# Single swaps in a nanobody against an IS200-like transposase domain

The target was a transposase IS200-like domain-containing protein from Pseudomonadota.

Target sequence: MTNYRDNRVPGGTFFFTVRLLDRDSTLLTDHFSAFGEAMRQARVRKPFHVDAWVVLPDHAHAIWTLPPGDHDCASRWRAVKIAFSKALHKACLPGGAKAKGDAGTGDGTIWERHYRDYRVGDDEEYSSLIDYVHSNPMRHGFCQHPAEWPWSSLHRFVAAGFTPPARPLAPPPWMRPANQPTRKIRRQTTF

Starting nanobody, numbered sequentially along the chain: QVQLVETGGGLVQPGGSLRLSCAASGFSLSIAPMGWARQVPGKGLEWVSYIAILGRTDYQSSVKGRFTISRDNAKSTVYLQMNSLKPEDTAVYYCARVRFRFTDSGKTLRADYWGQGTQVTVSS

Predicted structure:
Amino acid sequence: MTNYRDNRVPGGTFFFTVRLLDRDSTLLTDHFSAFGEAMRQARVRKPFHVDAWVVLPDHAHAIWTLPPGDHDCASRWRAVKIAFSKALHKACLPGGAKAKGDAGTGDGTIWERHYRDYRVGDDEEYSSLIDYVHSNPMRHGFCQHPAEWPWSSLHRFVAAGFTPPARPLAPPPWMRPANQPTRKIRRQTTF
Amino acid sequence: QVQLVETGGGLVQPGGSLRLSCAASGFSLSIAPMGWARQVPGKGLEWVSYIAILGRTDYQSSVKGRFTISRDNAKSTVYLQMNSLKPEDTAVYYCARVRFRFTDSGKTLRADYWGQGTQVTVSS
């Protein structure tokens, strides 16, 4: 199966999804400032532009633009995941404590090992993916207006005069239903 | 595991007031829209009100102006202040964690967790 993860275009714009292993977790929103600090540390070490982002309780979506001459998304995400996991571990928070001898990658065992990526190909796709990012909390049923989700770049866009999406956008076709088309959720509603 | 526990129901005369409380556990209240529903004996459930994550509220037309939903995320508690109570407000009141569902024709509220309910009786 072919995917778009390895489009190594220097200075490219990429869409990402990163996930926690526990899909019932709320760690990302519970510890949003730790995640934000992890992002800040990663950007200081290896610069990149964050075009749009959203943080959900158990996963995040982002659009990044890398600097000229650079296509290294993997080391940047590794740094973010490690810094977040380390911050939780140091504070003795749930998901941060790690038993000795685990197969740790430095990010602990709370993260799904791989991130998903997609190179953004044109302006129409870029605009659609920004709307997907900002509308994603509506898709998950957390809010009926995207401005009602606190952990989103949408607020910066609205302040700049952009109109937010009024309805959740469906995932693009290339974003396979790897988001669990057959989740084992007898206690959850459909979203 | 998610648990919602309502308290504060009781018997009250028409025109009186009650404050219902809903203690939430097993999840962060800060990420969840919350709601109140009620059931008149022998009838179906109806939504009374909800409160969004950032505090926007909405109400059934029959209670608007009389009922106020609020939340205290630090105490993991949701409230329903009920003023100017009427006999038709008599029901079992349930706290719920809600989700929005978008359809081609609009959006609806759905609950993924319910409390056990608290009885409110308004009678002379």

All structures and binding outcomes described here were predicted by computation, and none was measured experimentally.

## 1. A111G

The binder's Ala111, in CDR3, had no steady contact with the target. Swapping it for glycine left predicted binding essentially unchanged, and the starting sequence remained the working design. Gly111 made no steady contact either, so the methyl group was probably dispensable, although binder Pro33 lost its contact with target Phe142.

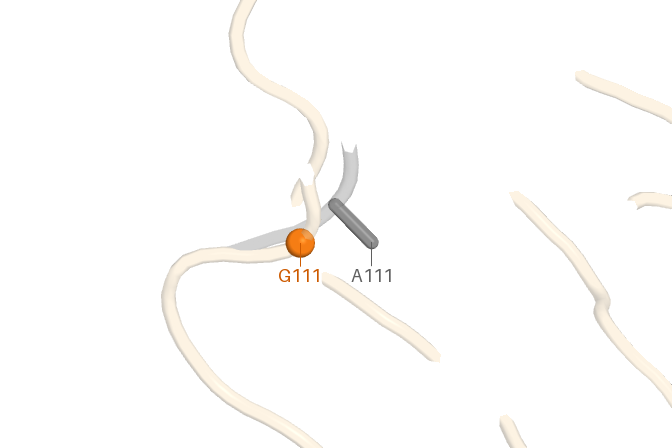
A111G, with the old side chain in gray and the new in orange; target residues, blue in close-ups, are too distant to appear. Throughout, dashed lines are the polar contacts of just the one model drawn; the discussion ignores those that don't recur across predictions.

## 2. I31P

In CDR1, Ile31 rested against target Pro57, Trp149 and Trp151. Proline was predicted to strengthen binding, and this mutant became the working design. Pro31 kept those partners and added target Thr26. Binder Ser28 gained a hydrogen bond to target Asp30, binder Tyr50 met target Phe191, and binder Ile53 left target Phe142. Proline may have stiffened the loop while offering a ring suited to the tryptophans.

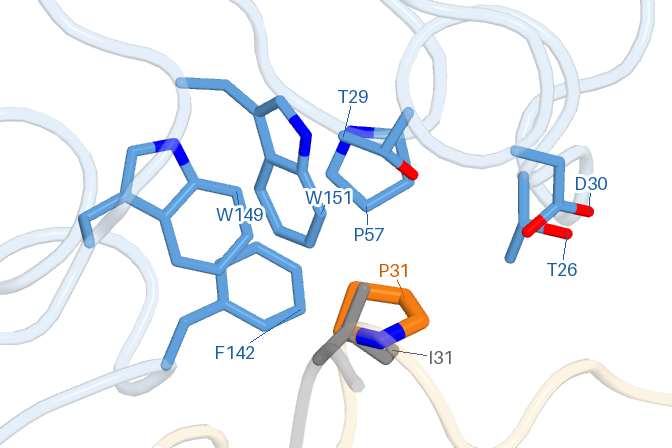
I31P with target Thr26, Asp30, Pro57, Trp149 and Trp151.

## 3. I53N

Ile53, in CDR2, lay on target Trp149, Pro150 and Trp151. With asparagine there, predicted binding was greatly reduced. Asn53 only grazed that patch and target Glu148, while binder Pro31 lost contact with target Thr26. A polar amide was probably a poor match for this largely nonpolar surface.

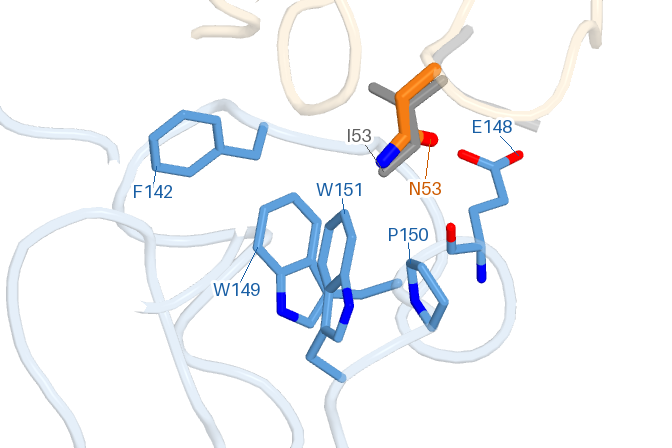
I53N with target Glu148, Trp149, Pro150 and Trp151.

## 4. I53V

The same binder isoleucine, on target Trp149, Pro150 and Trp151, was shortened by one carbon to valine. The predicted effect was positive, and the swap was carried forward. Val53 retained the same partners, although binder Leu45 and Phe100 lost contact with target Arg187 and Phe142, respectively. The contacts alone did not explain the gain, but a smaller hydrophobic branch may have fitted more comfortably.

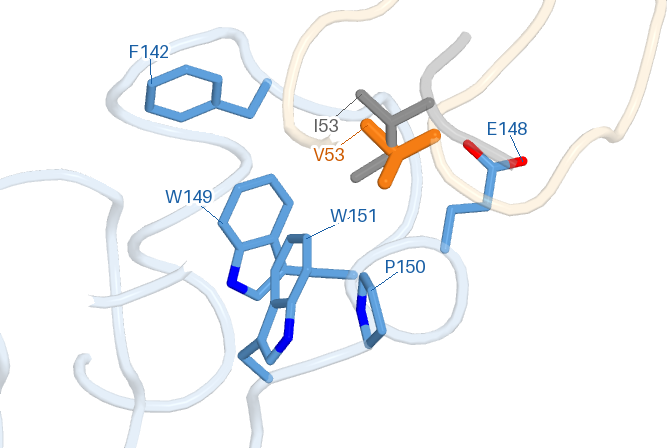
I53V beside target Trp149, Pro150 and Trp151.

## 5. R97W

Arg97 of CDR3 sat near another positive charge, target Arg183. Its replacement by tryptophan was predicted to weaken binding, so arginine stayed. Trp97 brushed target Phe142, which binder Phe100 also regained. Binder Ala111 acquired a backbone hydrogen bond with target Thr189 and leaned on target Phe191. Neither these added contacts nor the removal of a possible repulsion accounted for the decline.

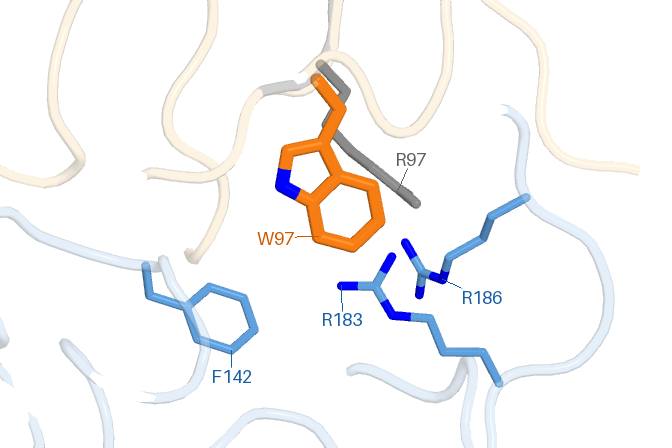
R97W with target Phe142, Arg183 and Arg186.

## 6. F102Y

Phe102, in CDR3, nestled against target Met138, Gln144 and Pro168. Adding a hydroxyl to make tyrosine reduced predicted binding. Tyr102 hydrogen-bonded to the backbone of target Cys143 but no longer lay against target Gln144, which also lost its hydrogen bond with binder Tyr50. The new bond apparently did not repay the cost of accommodating a polar group.

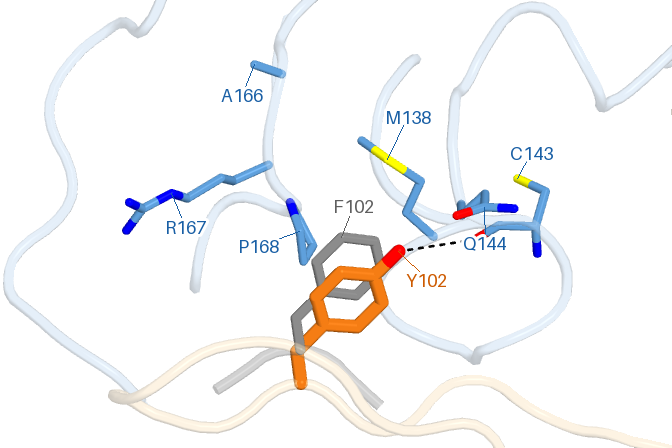
F102Y with target Met138, Cys143, Gln144 and Pro168.

## 7. K107T

Lys107 of CDR3 lay along target Gln144 and hydrogen-bonded to it. Predicted binding was improved by threonine, which entered the working design. Thr107 kept the packing without the hydrogen bond. Binder Arg56 now bonded to target Gln144 and settled against target Glu148, and binder Phe100 recovered target Phe142. Removing lysine's positive charge may have made it easier for the arginine to approach.

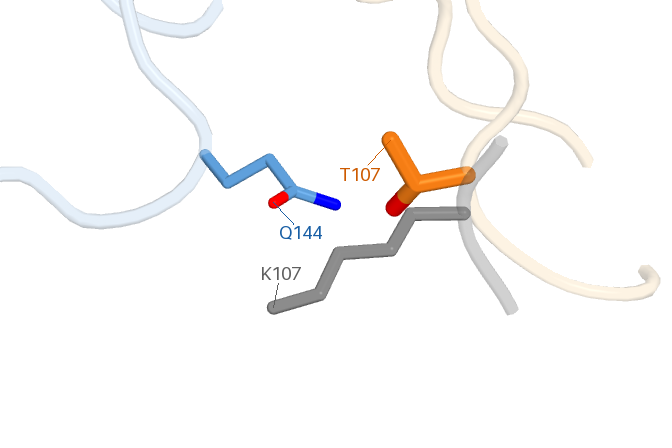
K107T with target Gln144.

## 8. T108N

The neighbouring CDR3 residue, Thr108, had no stable partner on the target. Asparagine had a roughly neutral predicted effect and was not adopted. It also formed no lasting contact, suggesting that this side chain contributed little to the interface.

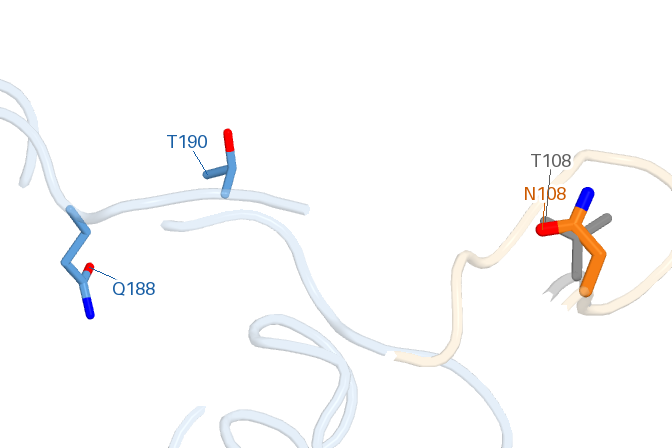
T108N with target Gln188 and Thr190.

## 9. L109Y

Leu109, also in CDR3, made only glancing contact with target Phe191. The swap to tyrosine was predicted to diminish binding. Tyr109 packed against that phenylalanine, but binder Arg56 lost its hydrogen bond to target Gln144. That bond may have been worth more than the added aromatic contact.

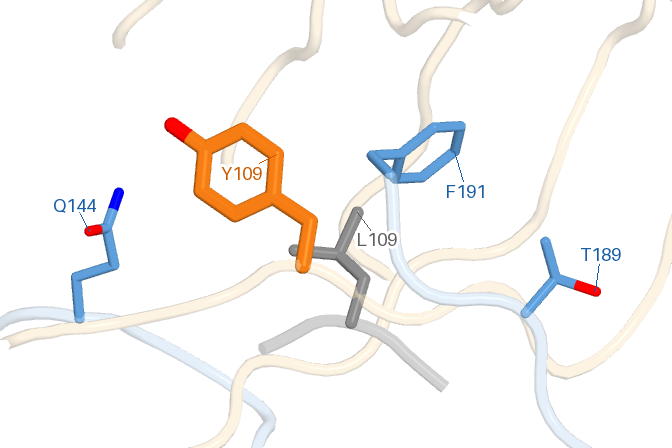
L109Y with target Gln144, Thr189 and Phe191.

## 10. V53H

Histidine replaced the binder's Val53, which covered target Trp149, Pro150 and Trp151. The predicted effect was strongly negative. The mutant could not be placed reliably on the target, leaving its contacts unknown. A larger, polar ring plausibly suited this patch poorly, in keeping with the asparagine result.

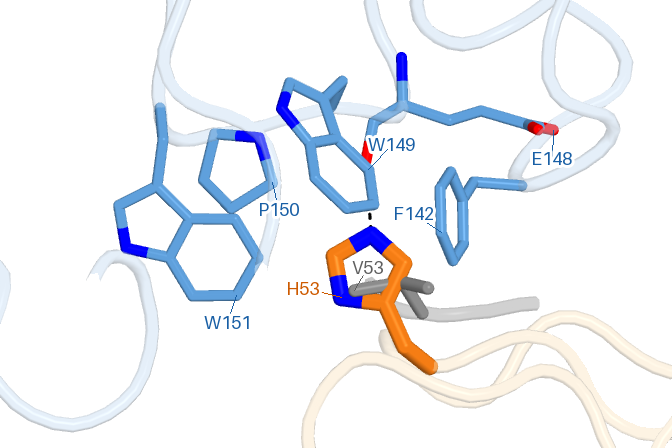
V53H with target Trp149, Pro150 and Trp151.

## 11. L54Y

In CDR2, Leu54 leaned on target Glu148 and Pro150. Tyrosine was predicted to weaken binding markedly. Tyr54 touched the same residues, while the hydrogen bond from binder Arg56 to target Gln144 disappeared. The bulkier ring may have disturbed the nearby arginine without gaining a partner of its own.

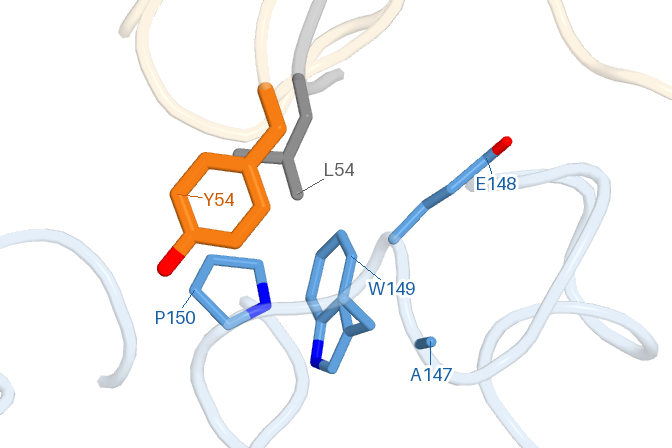
L54Y with target Ala147, Glu148, Trp149 and Pro150.

## 12. R101Y

Arg101 of CDR3 only just reached target Gln188. Predicted binding was about the same with tyrosine, and the working design kept arginine. Tyr101 made a similarly faint contact, so the charge at this peripheral position seemed to matter little.

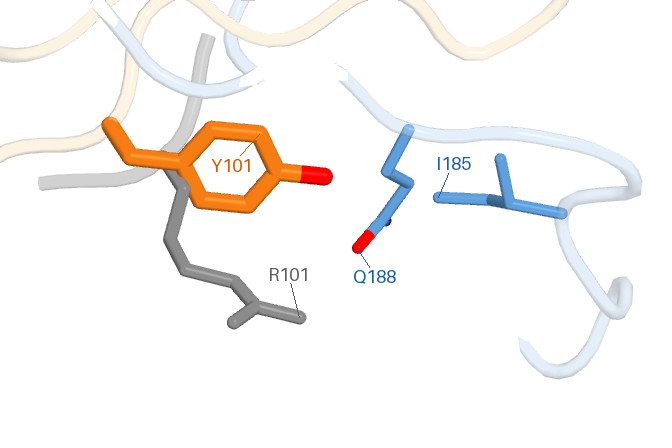
R101Y with target Ile185 and Gln188.

## 13. T107M

The binder's Thr107, resting on target Gln144, was exchanged for methionine. Predicted binding was effectively unchanged, and threonine was retained. Met107 lay against the same glutamine. Because a long neutral side chain did about as well as a short one, lysine's drawback had more likely been its charge than its length.

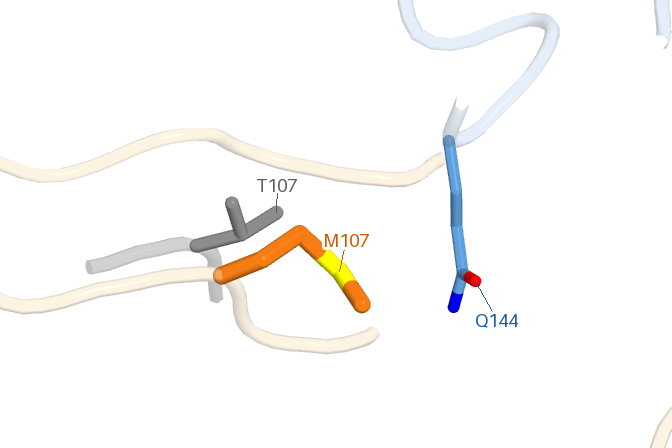
T107M with target Gln144.

## 14. F100N

Phe100, in CDR3, spanned target Gly141, Phe142, Cys143 and Gln144, sharing a backbone-to-backbone hydrogen bond with the glycine. Asparagine reduced predicted binding severely. Asn100 held no steady contact, and the nanobody shifted on the target. Target Gln144 lost its hydrogen bond with binder Tyr50 and its contact with binder Thr107, while binder Arg56 stopped packing against target Glu148. The phenyl ring had probably anchored both its own backbone and the surrounding interface.

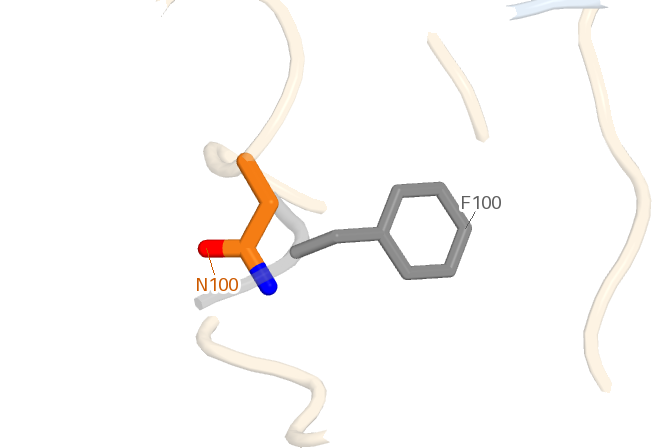
F100N, with the old binder laid onto the new pose and no target residue near enough to draw.

## 15. V53Y

Tyrosine was substituted for binder Val53, which sat over target Trp149, Pro150 and Trp151. This swap was predicted to diminish binding sharply. Tyr53 kept the latter two partners but lost target Trp149, and binder Ser28 and Pro31 both parted from target Thr26. New contacts did not compensate: binder Arg56 packed against target Gln144, and binder Arg99 hydrogen-bonded to the backbone of target His140. The ring was probably too large for the site.

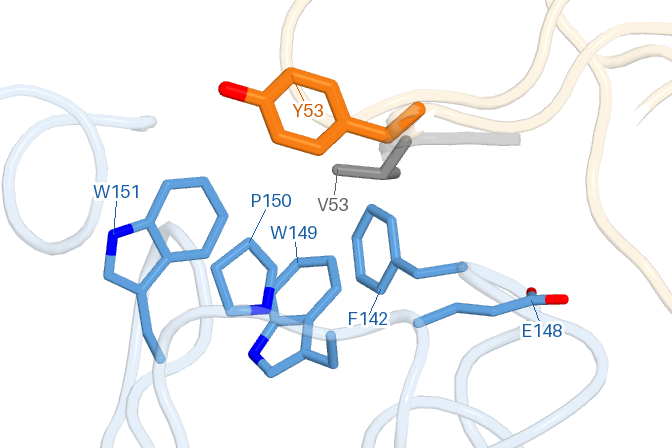
V53Y with target Phe142, Trp149, Pro150 and Trp151.

## 16. F102H

In the working design, Phe102 contacted target Met138, Gln144, Arg167 and Pro168. Histidine had a large negative predicted effect. His102 hydrogen-bonded to the backbone of target Cys143 but lost target Arg167, and binder Arg56 no longer packed against target Glu148. As with tyrosine, a more polar ring appeared to serve less well than phenylalanine despite its extra bond.

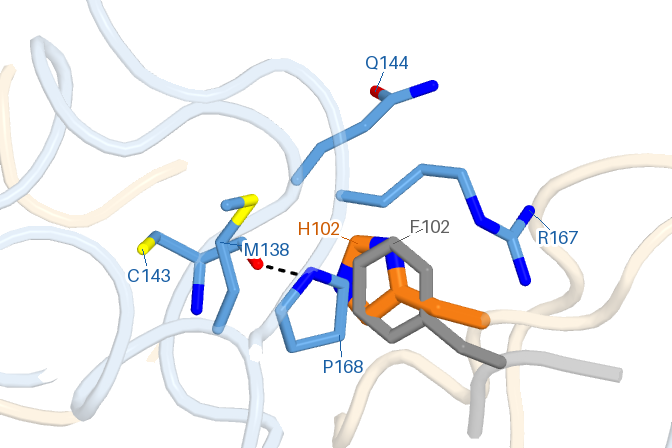
F102H with target Met138, Cys143, Gln144, Arg167 and Pro168.

## The best design and the target's preferences

The best design carried I31P/I53V/K107T. Its predicted binding was greatly improved over the start, and its interface was modelled with confidence.

Final sequence: QVQLVETGGGLVQPGGSLRLSCAASGFSLSPAPMGWARQVPGKGLEWVSYIAVLGRTDYQSSVKGRFTISRDNAKSTVYLQMNSLKPEDTAVYYCARVRFRFTDSGTTLRADYWGQGTQVTVSS

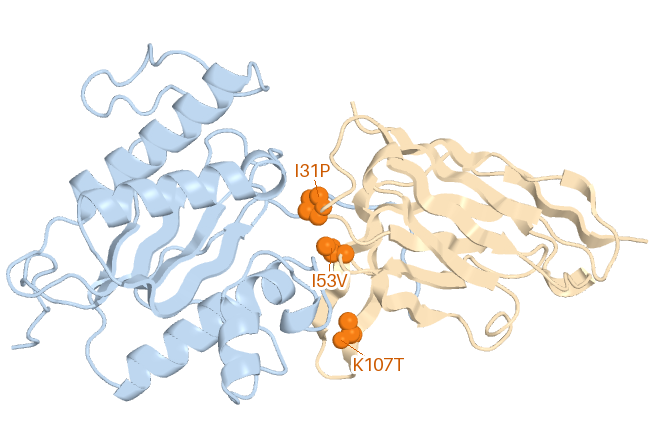
The whole final complex, with the target pale blue, the binder pale orange and the I31P/I53V/K107T side chains as orange spheres.

The predictions favored compact, nonpolar binder side chains around target Trp149, Pro150 and Trp151: proline at 31, valine at 53 and leucine at 54. In CDR3 they favored phenylalanine at 100, along target Gly141 to Gln144, and at 102, against target Met138 and Pro168. Polar contacts completed the interface, with binder Tyr50 and Arg56 hydrogen-bonding to target Gln144 and the arginine forming a salt bridge with target Glu148. An uncharged residue at binder position 107, threonine or methionine, suited this arrangement.

The swaps tried at binder positions 101, 108 and 111 made little difference. The predictions argued against polar or bulky residues at 53, asparagine at 100, more polar rings at 102, tyrosine at 54 or 109, and tryptophan at 97. Overall, they favored preserving a close nonpolar fit and the hydrogen bonds to target Gln144 over adding bulk or new polar contacts.